# A minibinder against the stress response protein SCP2

## The starting design

The starting design is a 64-residue minibinder that lays its first strand alongside a strand of its target, the stress response protein SCP2 from Mycobacteriales.

Target sequence: MSLRKEGGVALAQVWMGLGWDPVQRSAKRGFFGGGGGGSAIDLDASVLMFSQGQCVETVYFGHLKAKDRSIIHSGDNLTGEGAGDDEVISVNLAAIAPHVDNLVFVVTSYRGQTFAEVQNAYCRLIDQTTNAELARYTLAGGMPFTGVTMAVVNREPDGWKMRAIGEGFNGKTANKAIPFVTPYLG

Starting binder: VRLSFRAPYGIKVELNVDALGAAEARAQYDEAVARGFKPNEQLDLVDDRGRRVSPDSLPPLRRR

Backbone model:
Amino acid sequence: MSLRKEGGVALAQVWMGLGWDPVQRSAKRGFFGGGGGGSAIDLDASVLMFSQGQCVETVYFGHLKAKDRSIIHSGDNLTGEGAGDDEVISVNLAAIAPHVDNLVFVVTSYRGQTFAEVQNAYCRLIDQTTNAELARYTLAGGMPFTGVTMAVVNREPDGWKMRAIGEGFNGKTANKAIPFVTPYLG
Amino acid sequence: VRLSFRAPYGIKVELNVDALGAAEARAQYDEAVARGFKPNEQLDLVDDRGRRVSPDSLPPLRRR
């Protein structure tokens, strides 16, 4: 079932915003953080691109632009003056290469702190065409995992469909999500 | 109207029904129930005043 709006308008441009408080911990060695000695929390937003069940490309801090340029990781909130998001990924669904049929949006904690240790963390998905917030995720305060799957956006005959997931996985990078997200592909 | 649910791992998710559409929001509600989320405990459909709304007020499936 595709995302339905009156008049048949489908999702065209989606914005993933990720914000958190990079508050230094109480500088207490003894939490699980390893050798960083009170390192800042470092959350990363990523999009995995799938074709027929196979991840063919991942947009993340180490690969900022999809080959077709449909998905761009900015790192900064380049378009949201005063919006407060620390990382933004923009997705132009109309520009996505025809063989790509699923996008999976994930957040990971690069330095290995779990979301139980992160303060004021959130993720939101925005329909950039209407400027409407489609979904908001409260990341802070509960998950003993280092990754979370936010949403799947899959191609259907009448347009792209978004499904909110909100489930955790243990992995510090987006590619670690692949085995956990495969059942959700549309 | 918003669909609010808490994922099994403590993630709160809030969906904007007006932006997603009522049929899609109902499908996601029904999927959450099928996965074991308990209505009115882990799964809330709420209006702009925060009052619970019956899922029966949304189309449960597409008949057209």

The binder's Lys12, Glu14 and Asn16 pair backbone to backbone with the target's Thr138, Arg136 and Leu134. Its Ile11, Val13, Leu15 and Leu20 make largely nonpolar contacts, while Gln28, in its first helix, hydrogen bonds to the backbone of the target's Met162 and Ala164. All structures and effects on binding described here are computed estimates, and none has been measured. Each round edits the working design, the best binder so far.

## The paired strand and the loop before it

Round 1 makes the edit V13H, replacing a strand valine that packs against the target's Tyr137. Predicted binding gets much worse, and the edit is dropped. The variant cannot be placed on the target with confidence. Histidine is polar and less suited to strands than valine, and probably sits poorly in this nonpolar contact.

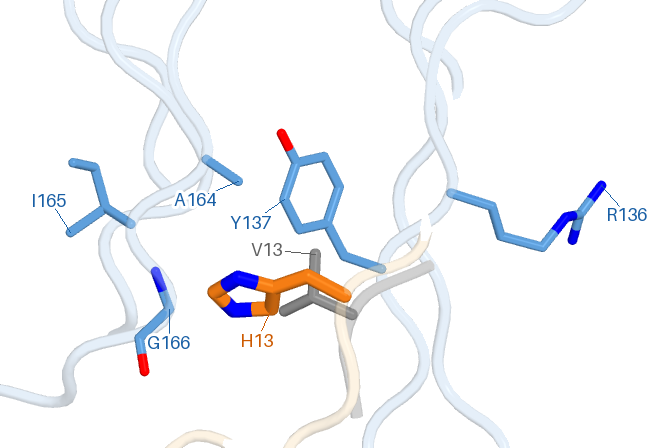
V13H near the target's Tyr137, Ala164 and Gly166, with the old side chain gray, the new one orange and target residues blue. Here and below, any dashes link polar atoms that lie close in one sampled model; some don't hold up in repeat predictions, and the text doesn't count them.

Round 2 applies G10S to a loop glycine with no steady target contact. For predicted binding, the edit is beneficial, and it enters the working design. Ser10 grazes the target's Thr138 and Gly141 to Met143. Elsewhere, the binder's Ala19 meets the target's Leu134 and its Arg35 engages Ala164 and Ile165, while Leu15 and Leu20 lose some packing. Serine is less flexible than glycine and may steady the loop entering the strand.

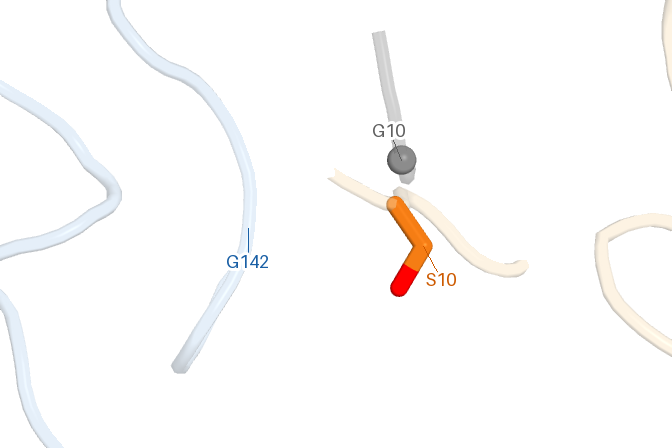
G10S beside the target's Gly142.

## The helix and the strand's side chains

Round 3 combines A23V/Q28I/R35W in the helix. Ala23 has no steady partner, Gln28 bonds to the target's Met162 and Ala164 backbone, and Arg35 bonds to the Ala164 and Ile165 backbone and forms a salt bridge with Glu167. The modelled affinity is lowered, and the edits are discarded. The pose shifts, Ile28 packs on the target's Met1 instead, and neither Val23 nor Trp35 finds a partner. Isoleucine cannot supply glutamine's side-chain hydrogen bonds, which is one plausible cost among several.

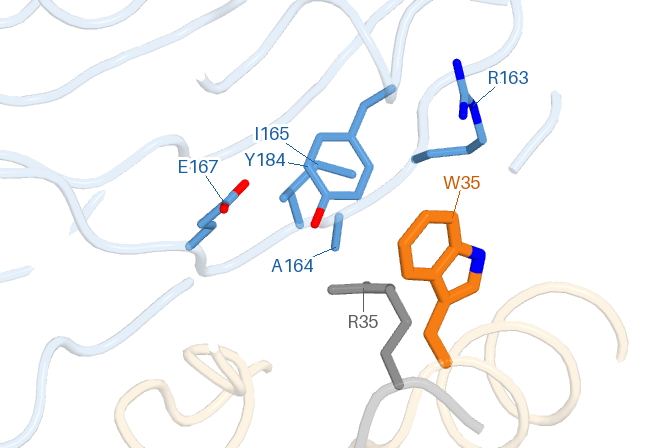
R35W near the target's Ala164, Ile165 and Glu167.

Round 4 brings V13I/V17P/F37W. Val13 rests on the target's Tyr137, Val17 makes no steady contact, and Phe37 packs on Gly166. The prediction suggests better binding, and all three edits are carried forward. Ile13 and Trp37 keep the old contacts, and Trp37 adds a hydrogen bond to the target's Glu167, although the binder's Arg35 loses its backbone bonds and Glu24 its salt bridge to the target's Lys161. Isoleucine preserves the branched, nonpolar character that histidine lacks, and Pro17, still without a partner, may stiffen its loop. Their shares of the gain cannot be separated.

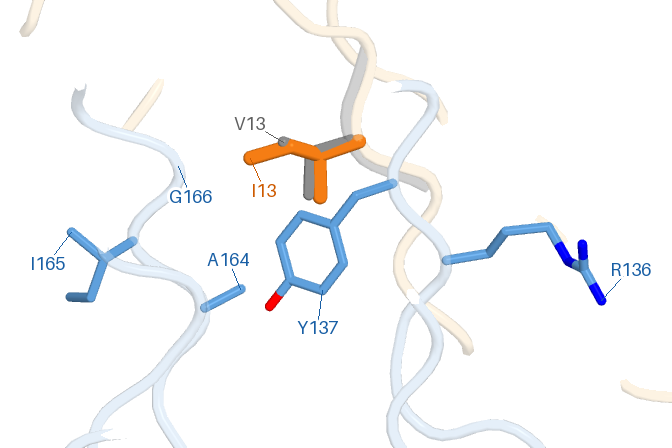
V13I beside the target's Tyr137, with Ala164 to Gly166 nearby.

Round 5 pairs K12D/L58E. Lys12 shares a backbone bond with the target's Thr138, and Leu58 brushes Arg4. The edits render the binder far less sticky in the prediction and are set aside. Asp12 keeps the bond and packs on Thr138, but Glu58 has no steady contact and the binder's Trp37 loses its bond to Glu167. These small changes hardly explain the drop; aspartate's poor fit to strands may contribute.

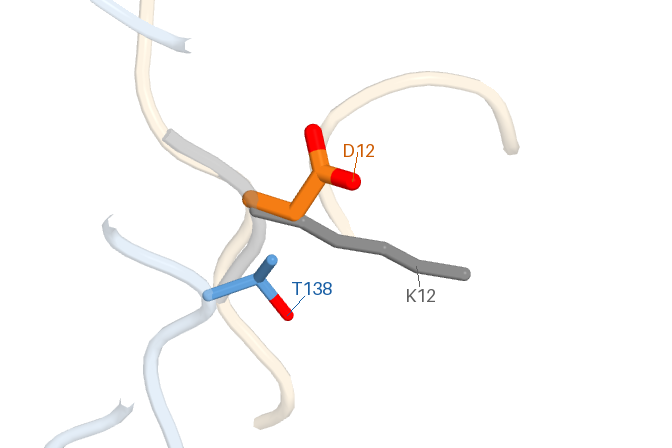
K12D opposite the target's Thr138.

Round 6 introduces E14Q/R62M. Glu14 pairs through its backbone with the target's Arg136, while Arg62 has no steady partner. Here, predicted binding stays about where it was, and the working design stands. Gln14 keeps the backbone bond, and Met62 likewise finds no partner. A negative charge at position 14 therefore seems dispensable.

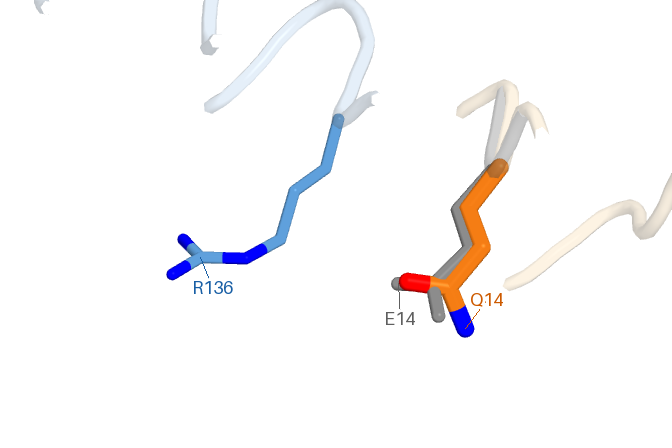
E14Q opposite the target's Arg136.

## Both ends of the strand

Round 7 makes L20F/A22R. Leu20 packs on the target's Leu134 and shares a backbone bond with Val9, and Ala22 lightly touches Lys5. For computed binding, the pair is strongly detrimental and is not kept. No reliable pose emerges. The ring may crowd the site at Leu134, or the arginine may be repelled by the target's Arg4 and Lys5.

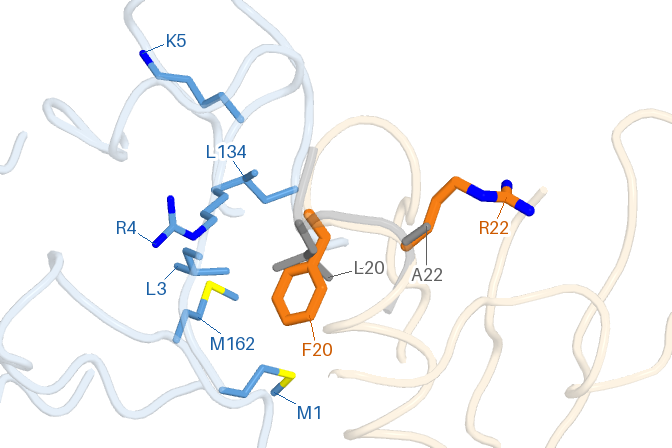
L20F/A22R near the target's Arg4, Lys5, Leu134 and Met162.

Round 8 tries I11Y/E14R/A22V. Ile11 nestles among the target's Tyr137, Leu139, Met143, Val148 and Gly166, while Glu14 pairs with Arg136 and Ala22 brushes Lys5. Relative to the working design, expected affinity is lowered, so the edits go no further. Tyr11 bonds to the Gly166 backbone but gives up Tyr137 and Val148, Arg14 keeps its pairing, and Val22 grazes Gly7. Several contacts gained elsewhere do not compensate. Tyrosine may fit the nonpolar pocket less well, and Arg14 brings a like charge near the target's Arg136.

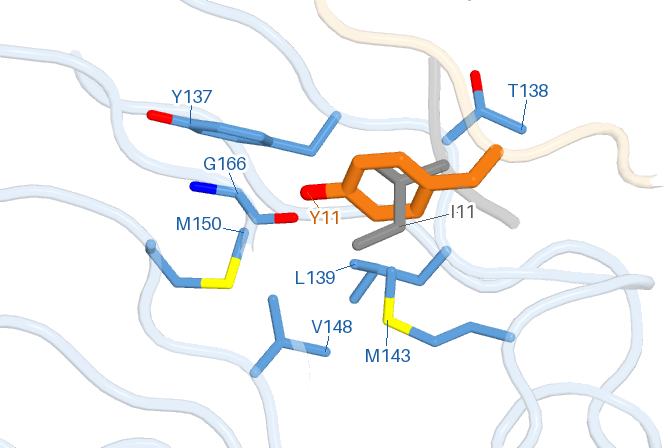
I11Y among the target's Tyr137, Leu139, Met143, Val148 and Gly166.

Round 9 applies I11P/A19I to the same pocket isoleucine and to an alanine resting on the target's Leu134. The calculation suggests much poorer binding, and both edits are dropped. The bound arrangement becomes uncertain. Proline could distort the entry to the strand and underfill the pocket, while isoleucine could be too bulky at position 19.

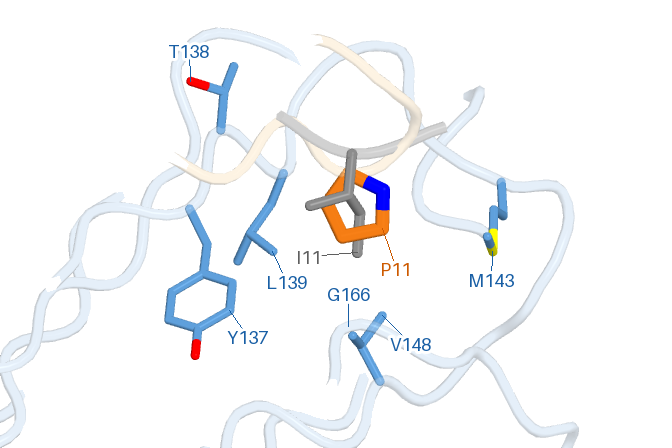
I11P by the target's Tyr137, Leu139, Met143 and Val148.

Round 10 changes the strand with L15W/N16H. Leu15 only skims the target's Leu134, Ala135 and Ala164, whereas Asn16 bonds to the backbone of Glu133 and both pairs with and packs on Leu134. The binder is predicted to become far less sticky, and the working design remains. His16 still pairs with Leu134 and contacts Glu133, and Trp15 touches only lightly. The pose shifts, however, bringing the binder's Glu14 near the like-charged target Glu133 and costing contacts at the binder's Ile11, Gln28 and Trp37. The larger rings probably push the strand out of place.

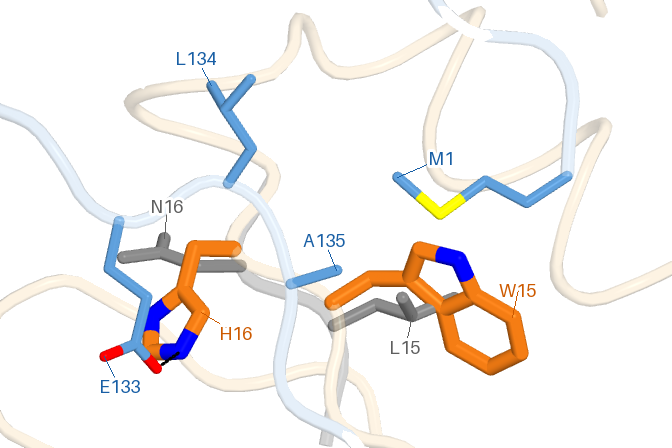
L15W/N16H near the target's Glu133, Leu134 and Ala135, with the old binder laid onto the new pose.

Round 11 introduces P17Y/A22W. Pro17 has no steady partner, and Ala22 just reaches the target's Lys5. With these edits, modelled binding gets worse, and neither is retained. The new rings make no steady contact. The binder's Arg35 regains its backbone bonds, but Ile11 loses the target's Gly166 and Trp37 its bond to Glu167. The added bulk seems to bring nothing, and removing proline may loosen the loop.

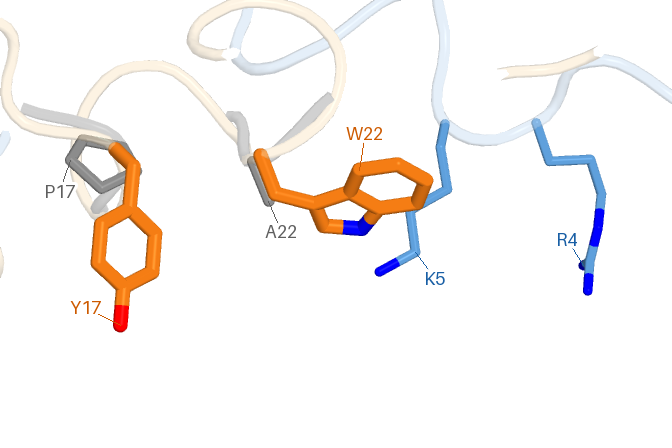
P17Y/A22W near the target's Arg4 and Lys5.

Round 12 combines R2F/N16Y/E24Q. Arg2 lacks a steady contact, Asn16 holds the target's Glu133 and Leu134, and Glu24 packs on Gly8. The set is predicted to be highly detrimental to binding and is discarded. Without a trustworthy pose the cause is unclear, though a ring at position 16 is shared with round 10.

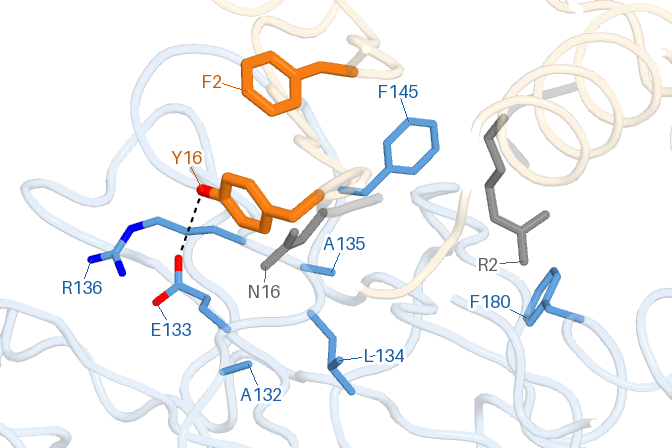
R2F/N16Y with the target's Ala132 to Arg136, Phe145 and Phe180.

## The helix face and its neighbours

Round 13 makes A32M/D48S. Ala32, in the helix, has no steady target contact, and Asp48, in a loop, brushes the target's Ala132. Computed affinity is raised, and both edits join the working design. Met32 now lightly touches the target's Ala164 and Ile165, Ser48 still brushes Ala132, and the binder's Trp37 loses its bond to Glu167. A longer nonpolar side chain may fill space under the helix, or shedding a charge may help; contacts this light do not settle the question.

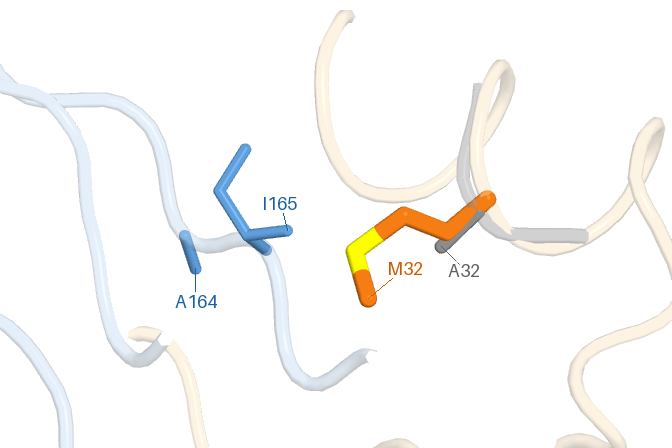
A32M beside the target's Ala164 and Ile165.

Round 14 tries P17V/L20F/V53Y. Pro17 now grazes the target's Arg4, Leu20 holds Val9 and Leu134, and Val53 has no steady partner. The model suggests far poorer binding, and the edits are dropped. In a shifted pose, Phe20 packs on the target's Leu134 and Met162 but loses the backbone bond to Val9, while Val17 and Tyr53 make no steady contact. As in round 7, the ring may be too large for its site.

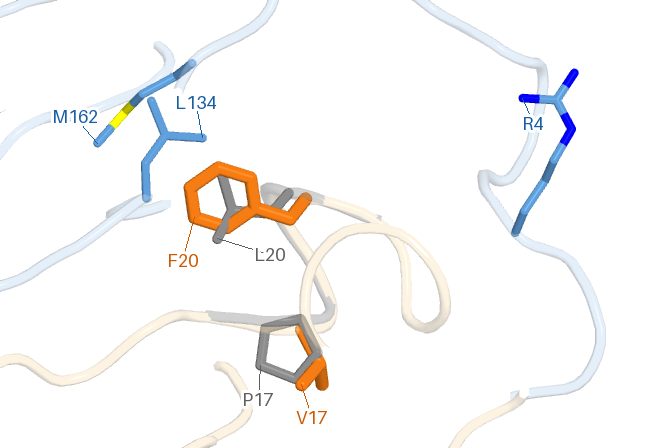
P17V/L20F near the target's Arg4, Leu134 and Met162.

Round 15 applies I13S/E14K/E24S to residues that meet the target's Tyr137, Arg136 and Gly8, respectively. These edits leave the binder much less sticky by prediction and are not adopted. No dependable pose is found. Losing the nonpolar side chain at position 13 is a likely cause, given round 1, although lysine near the target's Arg136 may add to it.

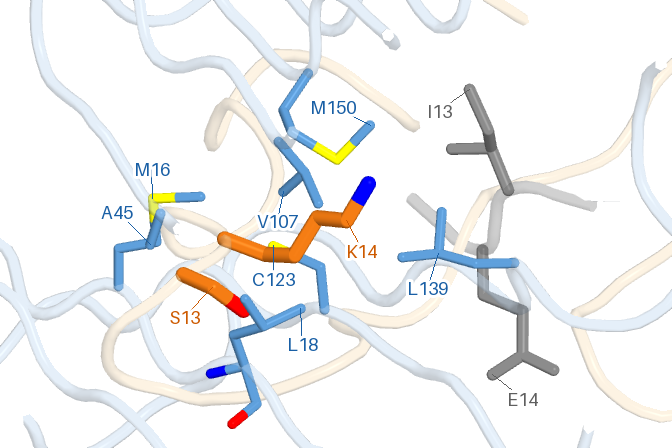
I13S/E14K laid onto the earlier design's pose, with the target's Val107, Cys123, Leu139 and Met150 among the residues drawn.

Round 16 pairs R6K/L20Y. Arg6 forms a salt bridge with the target's Glu167, and Leu20 again holds Val9 and Leu134. Expected binding gets far worse, so the working design is unchanged. Lys6 keeps the charge but not the bridge, perhaps for lack of reach. Tyr20 trades both of leucine's contacts for the target's Met162, whose backbone loses its bond to the binder's Gln28. A ring here again appears disruptive, though no round tests one alone.

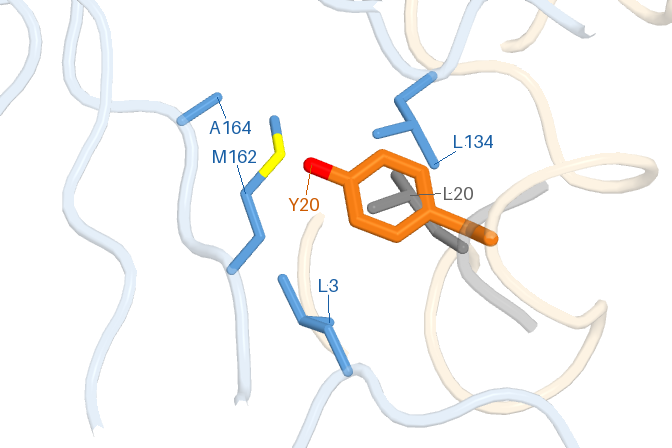
L20Y near the target's Leu134, Met162 and Ala164.

Round 17 makes the single edit M32L, where methionine skims the target's Ala164 and Ile165. For predicted binding the edit is essentially neutral, and methionine stays. Leu32 makes the same light contacts, and the binder's Ile11 regains packing on the target's Tyr137. Either nonpolar side chain seems to serve.

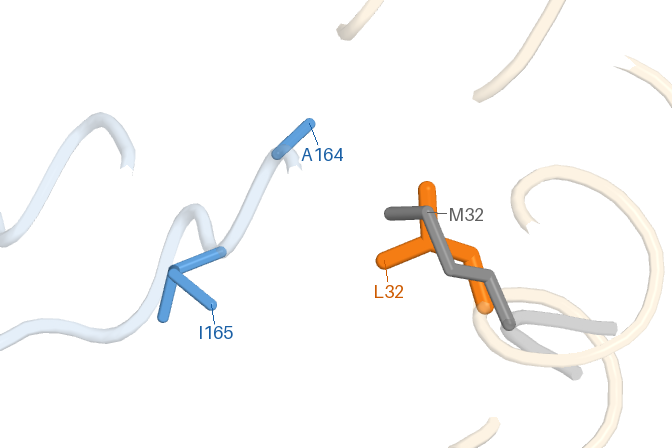
M32L beside the target's Ala164 and Ile165.

## What the target asks of a binder

The best design overall comes from round 13 and carries G10S/V13I/V17P/A32M/F37W/D48S. It is predicted to bind far better than the start, with a confidently modelled interface.

Final binder: VRLSFRAPYSIKIELNPDALGAAEARAQYDEMVARGWKPNEQLDLVDSRGRRVSPDSLPPLRRR

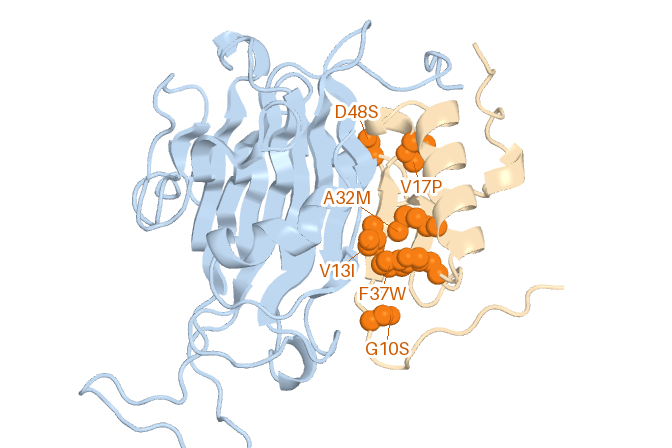
The final complex, with the target pale blue, the binder pale orange and side chains that differ from the start as orange spheres.

The predictions favor a strand whose positions 12, 14 and 16 pair with the target's Thr138, Arg136 and Leu134, preceded by a serine at 10 that shares a backbone bond with Gly142. They favor branched nonpolar side chains at 11, against the target's Leu139, Met143 and Gly166, and at 13, against Tyr137. Around the target's Leu134, they favor the binder's compact Asn16, Ala19 and Leu20.

Beyond the strand, the favored binder uses Gln28 to bond to the target's Met162 and Ala164 backbone, methionine or leucine at 32, and an aromatic ring at 37 on Gly166. Its Arg6 and Asp18 form salt bridges with the target's Glu167 and Arg4.

The predictions disfavor polar residues at 13, tyrosine or proline at 11, aspartate at 12, positive charge at 14, rings at 15, 16 and 20, and larger side chains at 22. Only histidine at 13 is tested alone, so the other cautions are inferences from combined edits.